# Substitutions in a minibinder against an HD/PDEase domain

A binder for this site had to cover a patch of leucine, isoleucine, valine and aromatic side chains while accommodating the polar and charged groups among them. Burying nonpolar surface is generally favorable, but burying a polar group without a partner carries a cost. The target was an HD/PDEase domain-containing protein from Bacteroidota, possibly one domain of the full protein. All structures and outcomes here were computed, and none was checked by experiment.

Target sequence: MNDLVKSVEDYVSTLLKENLSVDLDFHSLTHTLEVVEAALEIGQLCNLDDSEIEILLVSAWFHDCGYIYTYVGHEEQSKQIAKSFLDKYNANTEFINSVLACIEATKFPQFPQNKIEMVLCDADLFHFTKTSYPKYAHAIRKEFEVFLQRVYSDKEWKTLNCGMLLNHSYWTIYGKTILDRFKEVNIGLLNCN

Starting minibinder, 63 residues: MSKELKDELKIYGELIKEFMEVSNITKEDLEELIKKSDNIFELFKKMIEFSGKDKLKEFKKKR

Structure prediction before any mutation:
Amino acid sequence: MNDLVKSVEDYVSTLLKENLSVDLDFHSLTHTLEVVEAALEIGQLCNLDDSEIEILLVSAWFHDCGYIYTYVGHEEQSKQIAKSFLDKYNANTEFINSVLACIEATKFPQFPQNKIEMVLCDADLFHFTKTSYPKYAHAIRKEFEVFLQRVYSDKEWKTLNCGMLLNHSYWTIYGKTILDRFKEVNIGLLNCN
Amino acid sequence: MSKELKDELKIYGELIKEFMEVSNITKEDLEELIKKSDNIFELFKKMIEFSGKDKLKEFKKKR
Repeated sequence: MNDLVKSVEDYVSTLLKENLSVDLDFHSLTHTLEVVEAALEIGQLCNLDDSEIEILLVSAWFHDCGYIYTYVGHEEQSKQIAKSFLDKYNANTEFINSVLACIEATKFPQFPQNKIEMVLCDADLFHFTKTSYPKYAHAIRKEFEVFLQRVYSDKEWKTLNCGMLLNHSYWTIYGKTILDRFKEVNIGLLNCN
Repeated sequence: MSKELKDELKIYGELIKEFMEVSNITKEDLEELIKKSDNIFELFKKMIEFSGKDKLKEFKKKR
């Protein structure tokens, strides 16, 4: 891990620990850590070089930090936080723009335009592949209740939750070949018929 | 092997078998990779690295 990525890790970890609402059960520091880990793994399997990995990991660290300010539209806040940090670090303009584009690509509906952005988008939804997925689904359900004032019956939630999985497609070669198969197993375990 | 991986091998057994056939990973190879893995994602990463990343394209073609 290079000096910039370590500096970003330290900065974002502290920022999120000190400022995230305790009611963000899904969009937590743990989520950011899991996305960073998944991004590195997917990026390596997709043959990203060292400079691409640097853009990827910096983007993964910053991608959700906007949740300290707002639930809806957090991506714009994340980009502003990332730009401010990287300007102070004297990162070059092309690097900064690549990071901002990666954060933008995570906005729903996802629309990644290059390999780095595709890796981050797949990493952001890595939890769709885990058999522990019901834990993540429960967390996001509680966030919708608190931050969007949306309360669902269990039947309504199952329909919406299954739709999230069924309407999603991975972008990378690793995503389309392996992660998609893990997601299919998870869809079956959840009885999303 | 970890309890987590042991349980996951039951769940993902068919997927492992399908990937082994495309990648020409033997049972002996798999046993060695399992020893070095704590979970299913680590196992698949090691299987892909062992066989070559080009096997992902071959695996996709079978589907």

Binder helix 1 initially lay against target R181, F182 and V185. Helix 3 reached from target L45 across to F126 and F182, and helix 4 met target Q44, L45, N47, I173, T177 and I178. A script chose the substitutions, always in the binder, and each trial was built on and compared with the best design so far, called the reference.

## Trial 1: K53->T

K53->T seemed to enhance predicted affinity. In helix 4, the lysine had touched target L45 and hydrogen-bonded to N47 and the backbone of Q44. The shorter threonine kept the interactions with L45 and N47 but gave up the one with Q44. Elsewhere, binder Y12, F19 and K45 lost their links to target T131, I178 and Q44, respectively. These losses did not explain the gain, though threonine may have reached N47 with less flexibility to surrender. The variant became the reference.

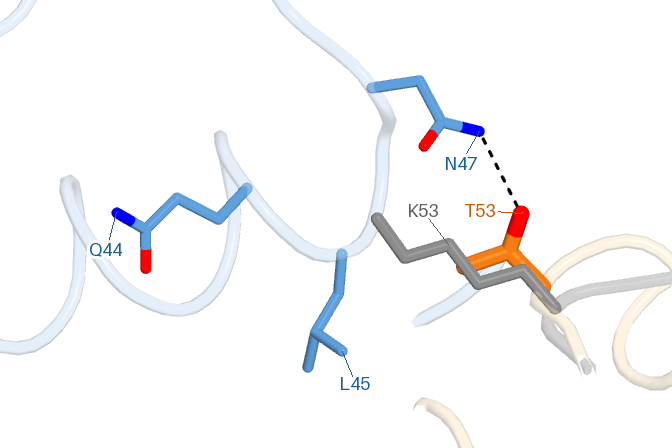
K53->T beside target Q44, L45 and N47, with the old side chain in gray, the new one in orange and target residues in blue. In every panel, a dashed line is a polar contact in that particular model; the text goes by what most predictions agree on, which may be fewer bonds.

## Trial 2: L15->Q/F59->L

Once L15->Q/F59->L was made, the binder was expected to grip the target far more loosely than the reference did. In helix 1, L15 had rested against target R181 and F182, while F59 in helix 4 had covered target T177 and I178. The variant could not be placed reliably. Polar glutamine and smaller leucine might each have reduced nonpolar burial, but their effects were inseparable.

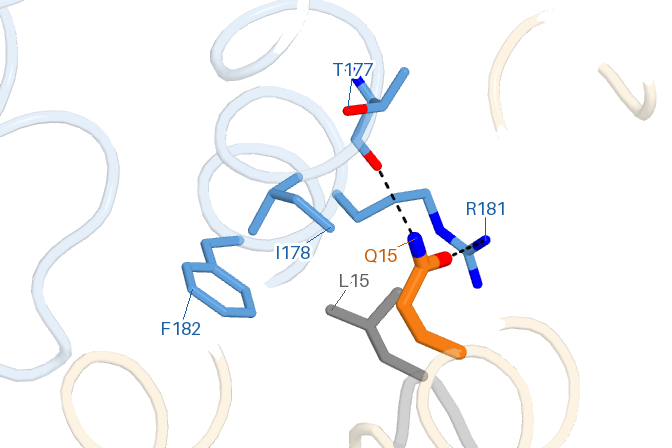
L15->Q near target I178, R181 and F182.

## Trial 3: Y12->I/K45->Q

Y12->I/K45->Q greatly weakened predicted affinity for the target. Y12 in helix 1 had leaned on target F182 and V185, whereas K45 in helix 3 had only grazed target E41, Q44 and L45. No dependable binding arrangement emerged, so it remained unclear whether the branched isoleucine, the lost positive charge or both were responsible.

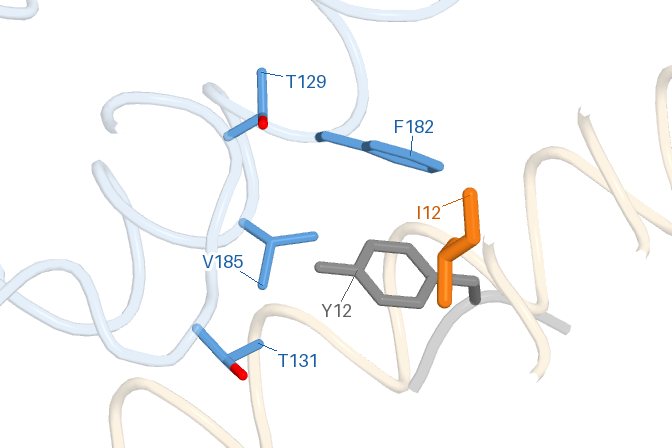
Y12->I near target T131, F182 and V185, with the variant laid onto the earlier design's pose.

## Trial 4: E18->Q/F41->L

Carrying E18->Q/F41->L, the modelled complex appeared much less stable than the reference. The salt bridge from E18 in helix 1 to target R181 became a hydrogen bond. In helix 3, leucine kept F41's contacts with target F126 and F182 but no longer reached T129 or K130. Binder E8 newly touched target T131, and binder F59 and R63 touched target R181, yet these additions apparently failed to offset the lost charge pair, the reduced coverage or both.

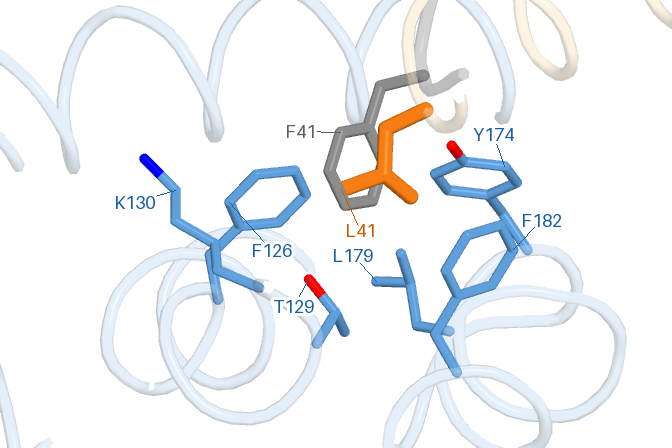
F41->L among target F126, T129, K130 and F182.

## Trial 5: L56->S

The L56->S variant was predicted to bind far more weakly than the reference. In helix 4, the leucine had nestled against target I173, Y174 and I178, and with serine the binder had no credible placement. This lone substitution suggested that the patch needed nonpolar bulk, although serine's lower preference for helices might also have contributed.

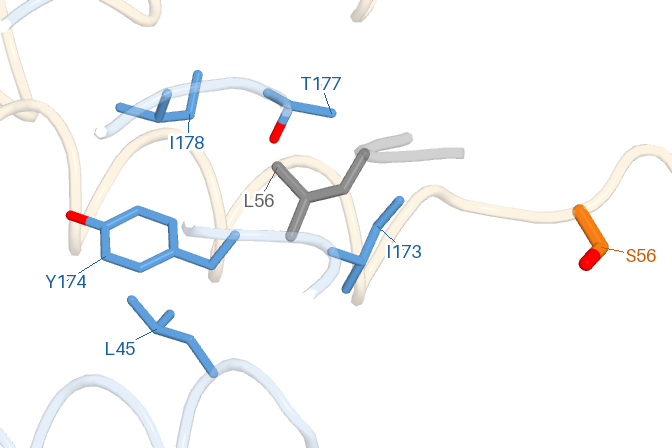
L56->S near target I173, Y174 and I178, with the variant laid onto the earlier design's pose.

## Trial 6: L15->R/F41->M

In the L15->R/F41->M mutant, computed target binding was sharply diminished. L15 had contacted target R181 and F182, and F41 had spanned target F126, T129, K130 and F182. The new interface was too uncertain to read. Arginine might have been repelled by target R181, and flexible methionine might have filled the ring's space poorly, but neither was tested alone.

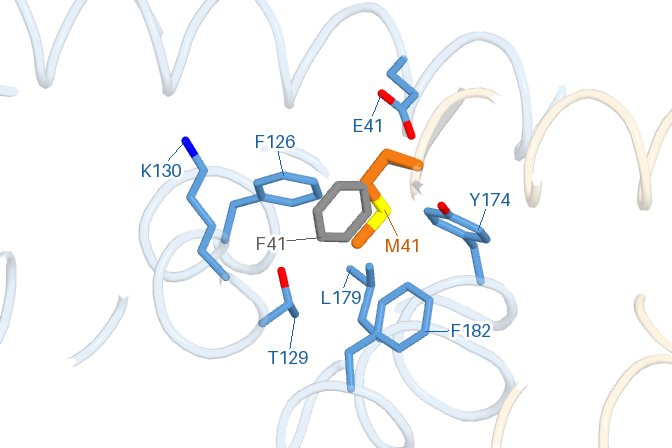
F41->M among target F126, T129, K130 and F182.

## Trial 7: F59->V

F59->V seemed to diminish predicted affinity severely. Phenylalanine had reached both target T177 and I178, while valine reached only T177. Binder F41 also lost touch with target K130. Since both side chains were hydrophobic, the likely problem was size or shape, a reading consistent with the leucine in trial 2.

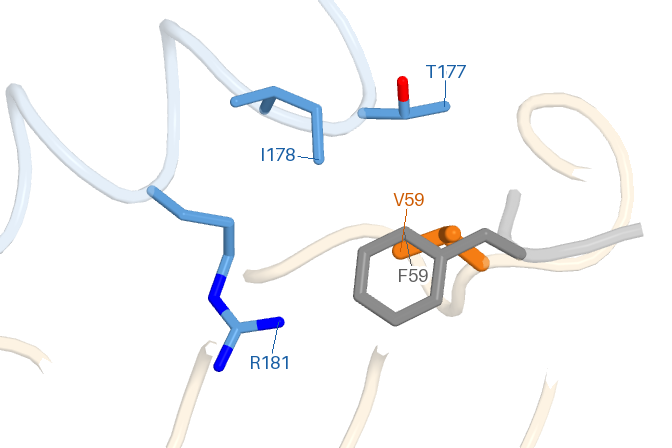
F59->V beside target T177, I178 and R181.

## Trial 8: Y12->N/T53->P

With Y12->N/T53->P in place, the binder was expected to hold the target much more loosely than the reference did. Y12 had lain against target F182 and V185, and T53 had touched target L45 and hydrogen-bonded to N47. The variant's position could not be established. Asparagine offered less surface, and proline lacked both a hydroxyl and a backbone NH, so either could have mattered.

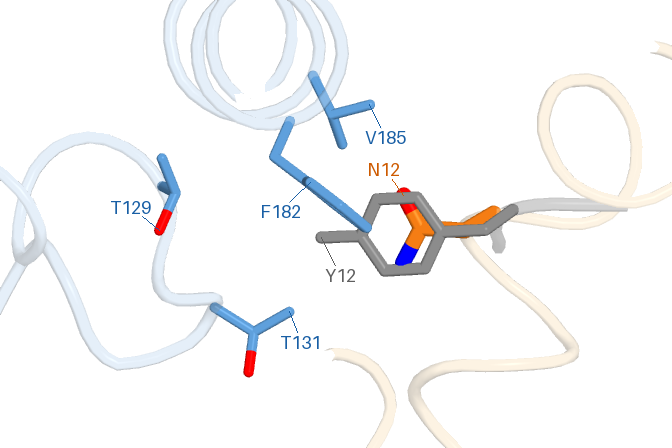
Y12->N near target T131, F182 and V185.

## Trial 9: E49->I

E49->I left predicted affinity essentially as it was. Both side chains at this helix 3 position merely brushed target L45, so isoleucine probably buried little extra surface. Binder R63 gained contact with target R181 and a salt bridge to E184, without evident benefit. The substitution was not kept, and the reference still carried only K53->T.

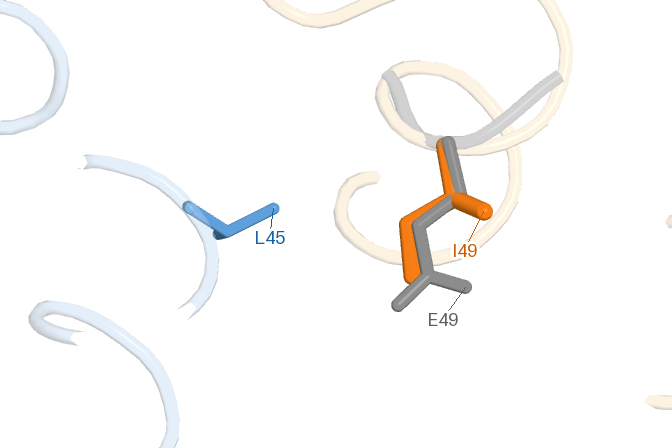
E49->I beside target L45.

## Trial 10: Y12->R/K60->I

With Y12->R/K60->I, the computed complex looked far less stable than the reference. Arginine preserved the contacts with target F182 and V185 and added a hydrogen bond to the F182 backbone. In helix 4, isoleucine kept K60's contacts with target I173 and T177 and added K176. Binder F41 lost contact with target K130, but overall the contacts did not account for so large a decline.

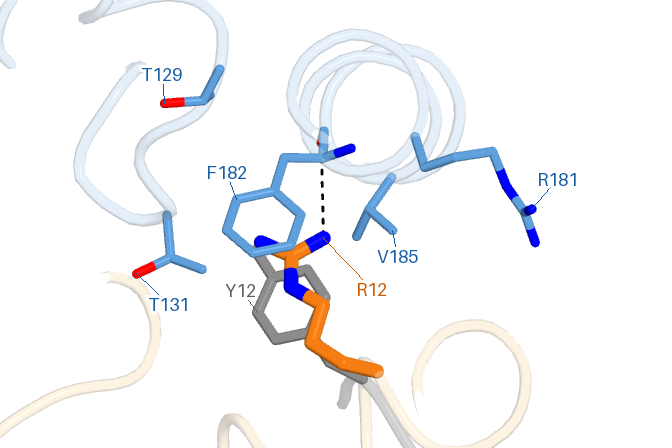
Y12->R near target R181, F182 and V185.

## Trial 11: F41->H/K60->Y

Set against the reference, the F41->H/K60->Y variant was predicted to bind more tightly. Histidine preserved the ring's contacts with target F126, T129, K130 and F182 and added a hydrogen bond to T129. Tyrosine extended position 60's coverage from target I173 and T177 to K176, and binder E8 gained contact with target T131.

A polar ring plausibly suited the mixed surroundings of position 41, and replacing K60 removed a positive charge near target K176. However, isoleucine had also removed that charge in trial 10, and neither substitution here could be credited alone. Both entered the reference.

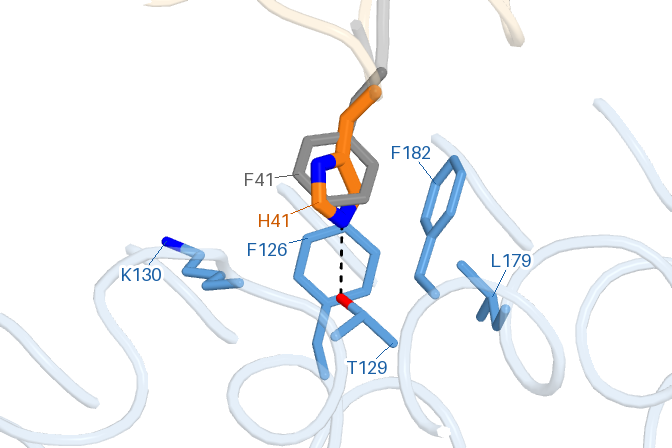
F41->H among target F126, T129, K130 and F182.

## Trial 12: E4->R/Y60->F

For the E4->R/Y60->F mutant, modelled binding was diminished. E4 in helix 1 had skimmed target T131, and arginine made no consistent contact with the target. Phenylalanine touched target I173, K176 and T177 just as tyrosine had. The charge reversal or the missing hydroxyl might have mattered, but the contacts offered little explanation.

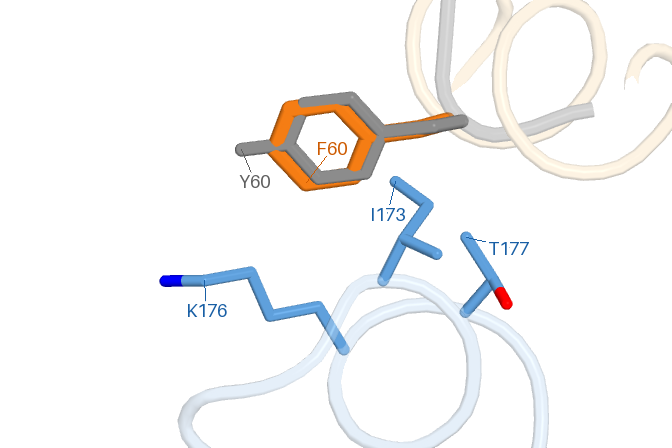
Y60->F beside target I173, K176 and T177.

## Trial 13: Y12->N/T53->P

Y12->N/T53->P, now made on the reference containing H41 and Y60, appeared to lower predicted affinity. The decline was milder than in trial 8, and the interface could be read. Asparagine retained target F182 but lost V185. Proline lost threonine's hold on target L45 and N47, and binder K45 also slipped away from target L45. Either site, or both, could have caused the decline.

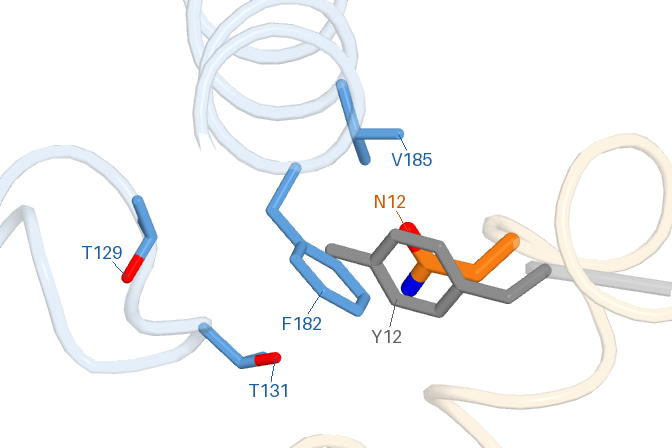
Y12->N beside target T129, T131, F182 and V185.

## Trial 14: L15->R/T53->R

After L15->R/T53->R, the binder's expected grip was far looser than that of the reference. The substitutions removed the leucine against target R181 and F182 and the threonine against target L45 and N47, and no trustworthy complex resulted. As in trial 6, repulsion between binder R15 and target R181 was plausible, but the second substitution prevented a firm assignment.

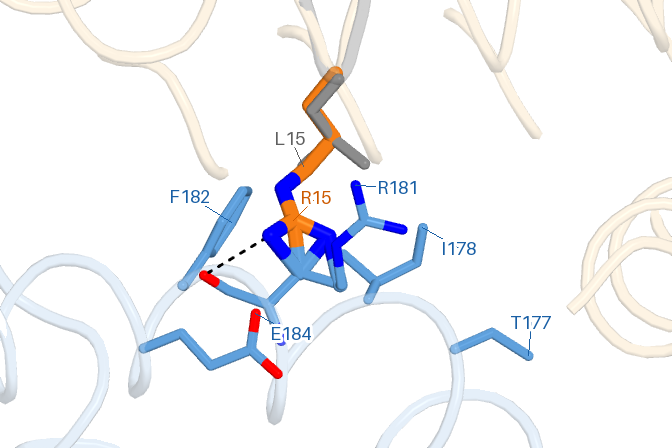
L15->R near target R181, F182 and E184.

## Trial 15: L15->W

L15->W strongly reduced computed affinity. Tryptophan kept leucine's contacts with target R181 and F182 and added I178. Binder I48 and L56 also gained contact with target I178, while binder R63 came close to the like charge of target R181. The large ring may have shifted the interface unfavorably despite the added contacts. Together with the glutamine and arginine variants, this suggested a preference for a medium-sized nonpolar side chain.

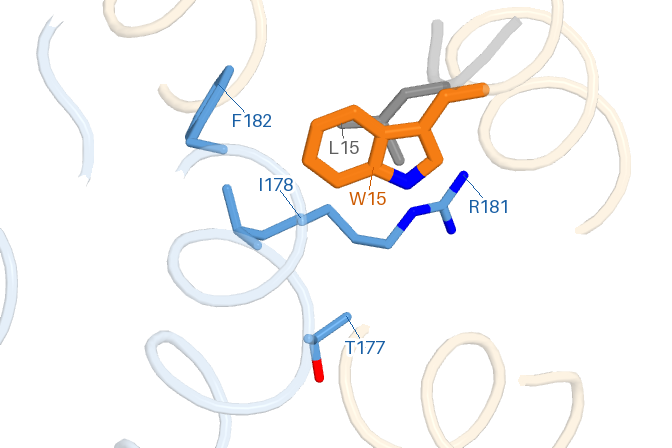
L15->W beside target I178, R181 and F182.

## Trial 16: E8->K/I40->T

Bearing E8->K/I40->T, the complex was predicted to be much less stable than the reference. E8 in helix 1 had touched and hydrogen-bonded to target T131, and I40 in helix 3 had rested on target F182. The variant's binding geometry was unresolved. Lysine could not accept a hydrogen bond as glutamate could, and threonine offered less nonpolar surface, so either might have been costly.

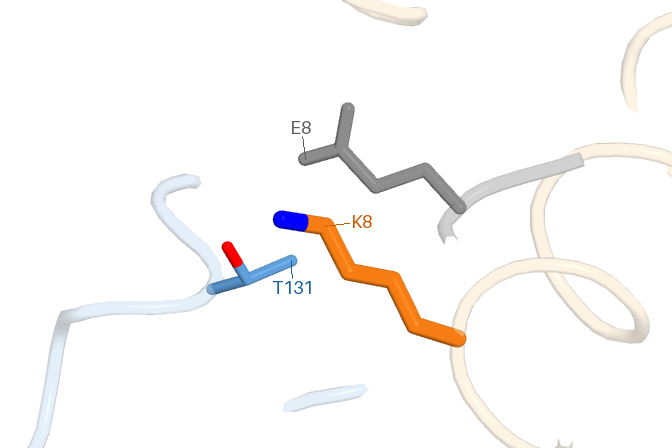
E8->K near target T131, with the variant laid onto the earlier design's pose.

## Trial 17: I11->L/Y12->N

The I11->L/Y12->N variant was expected to bind more tightly than the reference. In helix 1, leucine kept isoleucine's contact with target V185, while asparagine retained target F182 and lost V185. Binder T53 settled against target N47, and binder K57 reached target I173.

Leucine's greater preference for helices may have helped, though its contribution was not isolated. The result showed that Y12 was dispensable in this setting and made proline the likelier liability in trials 8 and 13. Both substitutions were kept.

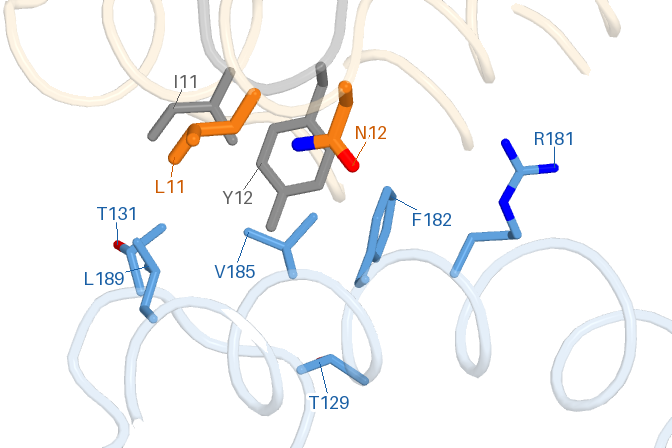
I11->L/Y12->N near target F182, V185 and L189.

## The final design

The best design overall came from trial 17 and carried I11->L/Y12->N/F41->H/K53->T/K60->Y. Its interface was modelled with confidence, and it was predicted to bind far better than the starting design.

Final sequence: MSKELKDELKLNGELIKEFMEVSNITKEDLEELIKKSDNIHELFKKMIEFSGTDKLKEFYKKR

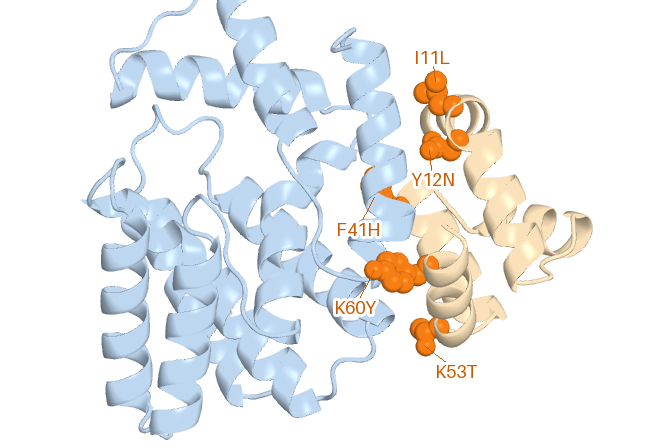
The whole final complex, with the target in pale blue, the binder in pale orange and side chains that differ from the start as orange spheres.

## What this target wants from a binder

The predictions favored well-fitted hydrophobic side chains at the core: binder L15 against target R181 and F182, L56 against target I173 and Y174, and the F59 ring over target T177 and I178. Single substitutions supported each of these. Binder I40, F44 and I48 completed the nonpolar face, although none was varied alone.

Around that core, the predictions favored a short hydrogen-bonding threonine at binder position 53, facing target N47. With evidence only from paired substitutions, they also favored a polar ring at 41 facing target T129, tyrosine at 60 along target I173, K176 and T177, and leucine at 11 with asparagine at 12 beside target V185 and F182. Binder E18 and E8 appeared worth keeping opposite target R181 and T131.

The clearest things to avoid were a bulky ring at binder position 15, a small polar residue at 56 and a short side chain at 59. Polar or positive residues at 15 and proline at 53 were also suspect. Added contacts often accompanied weaker predicted binding, so the predictions favored matching size and polarity to each patch over simply touching more of the target.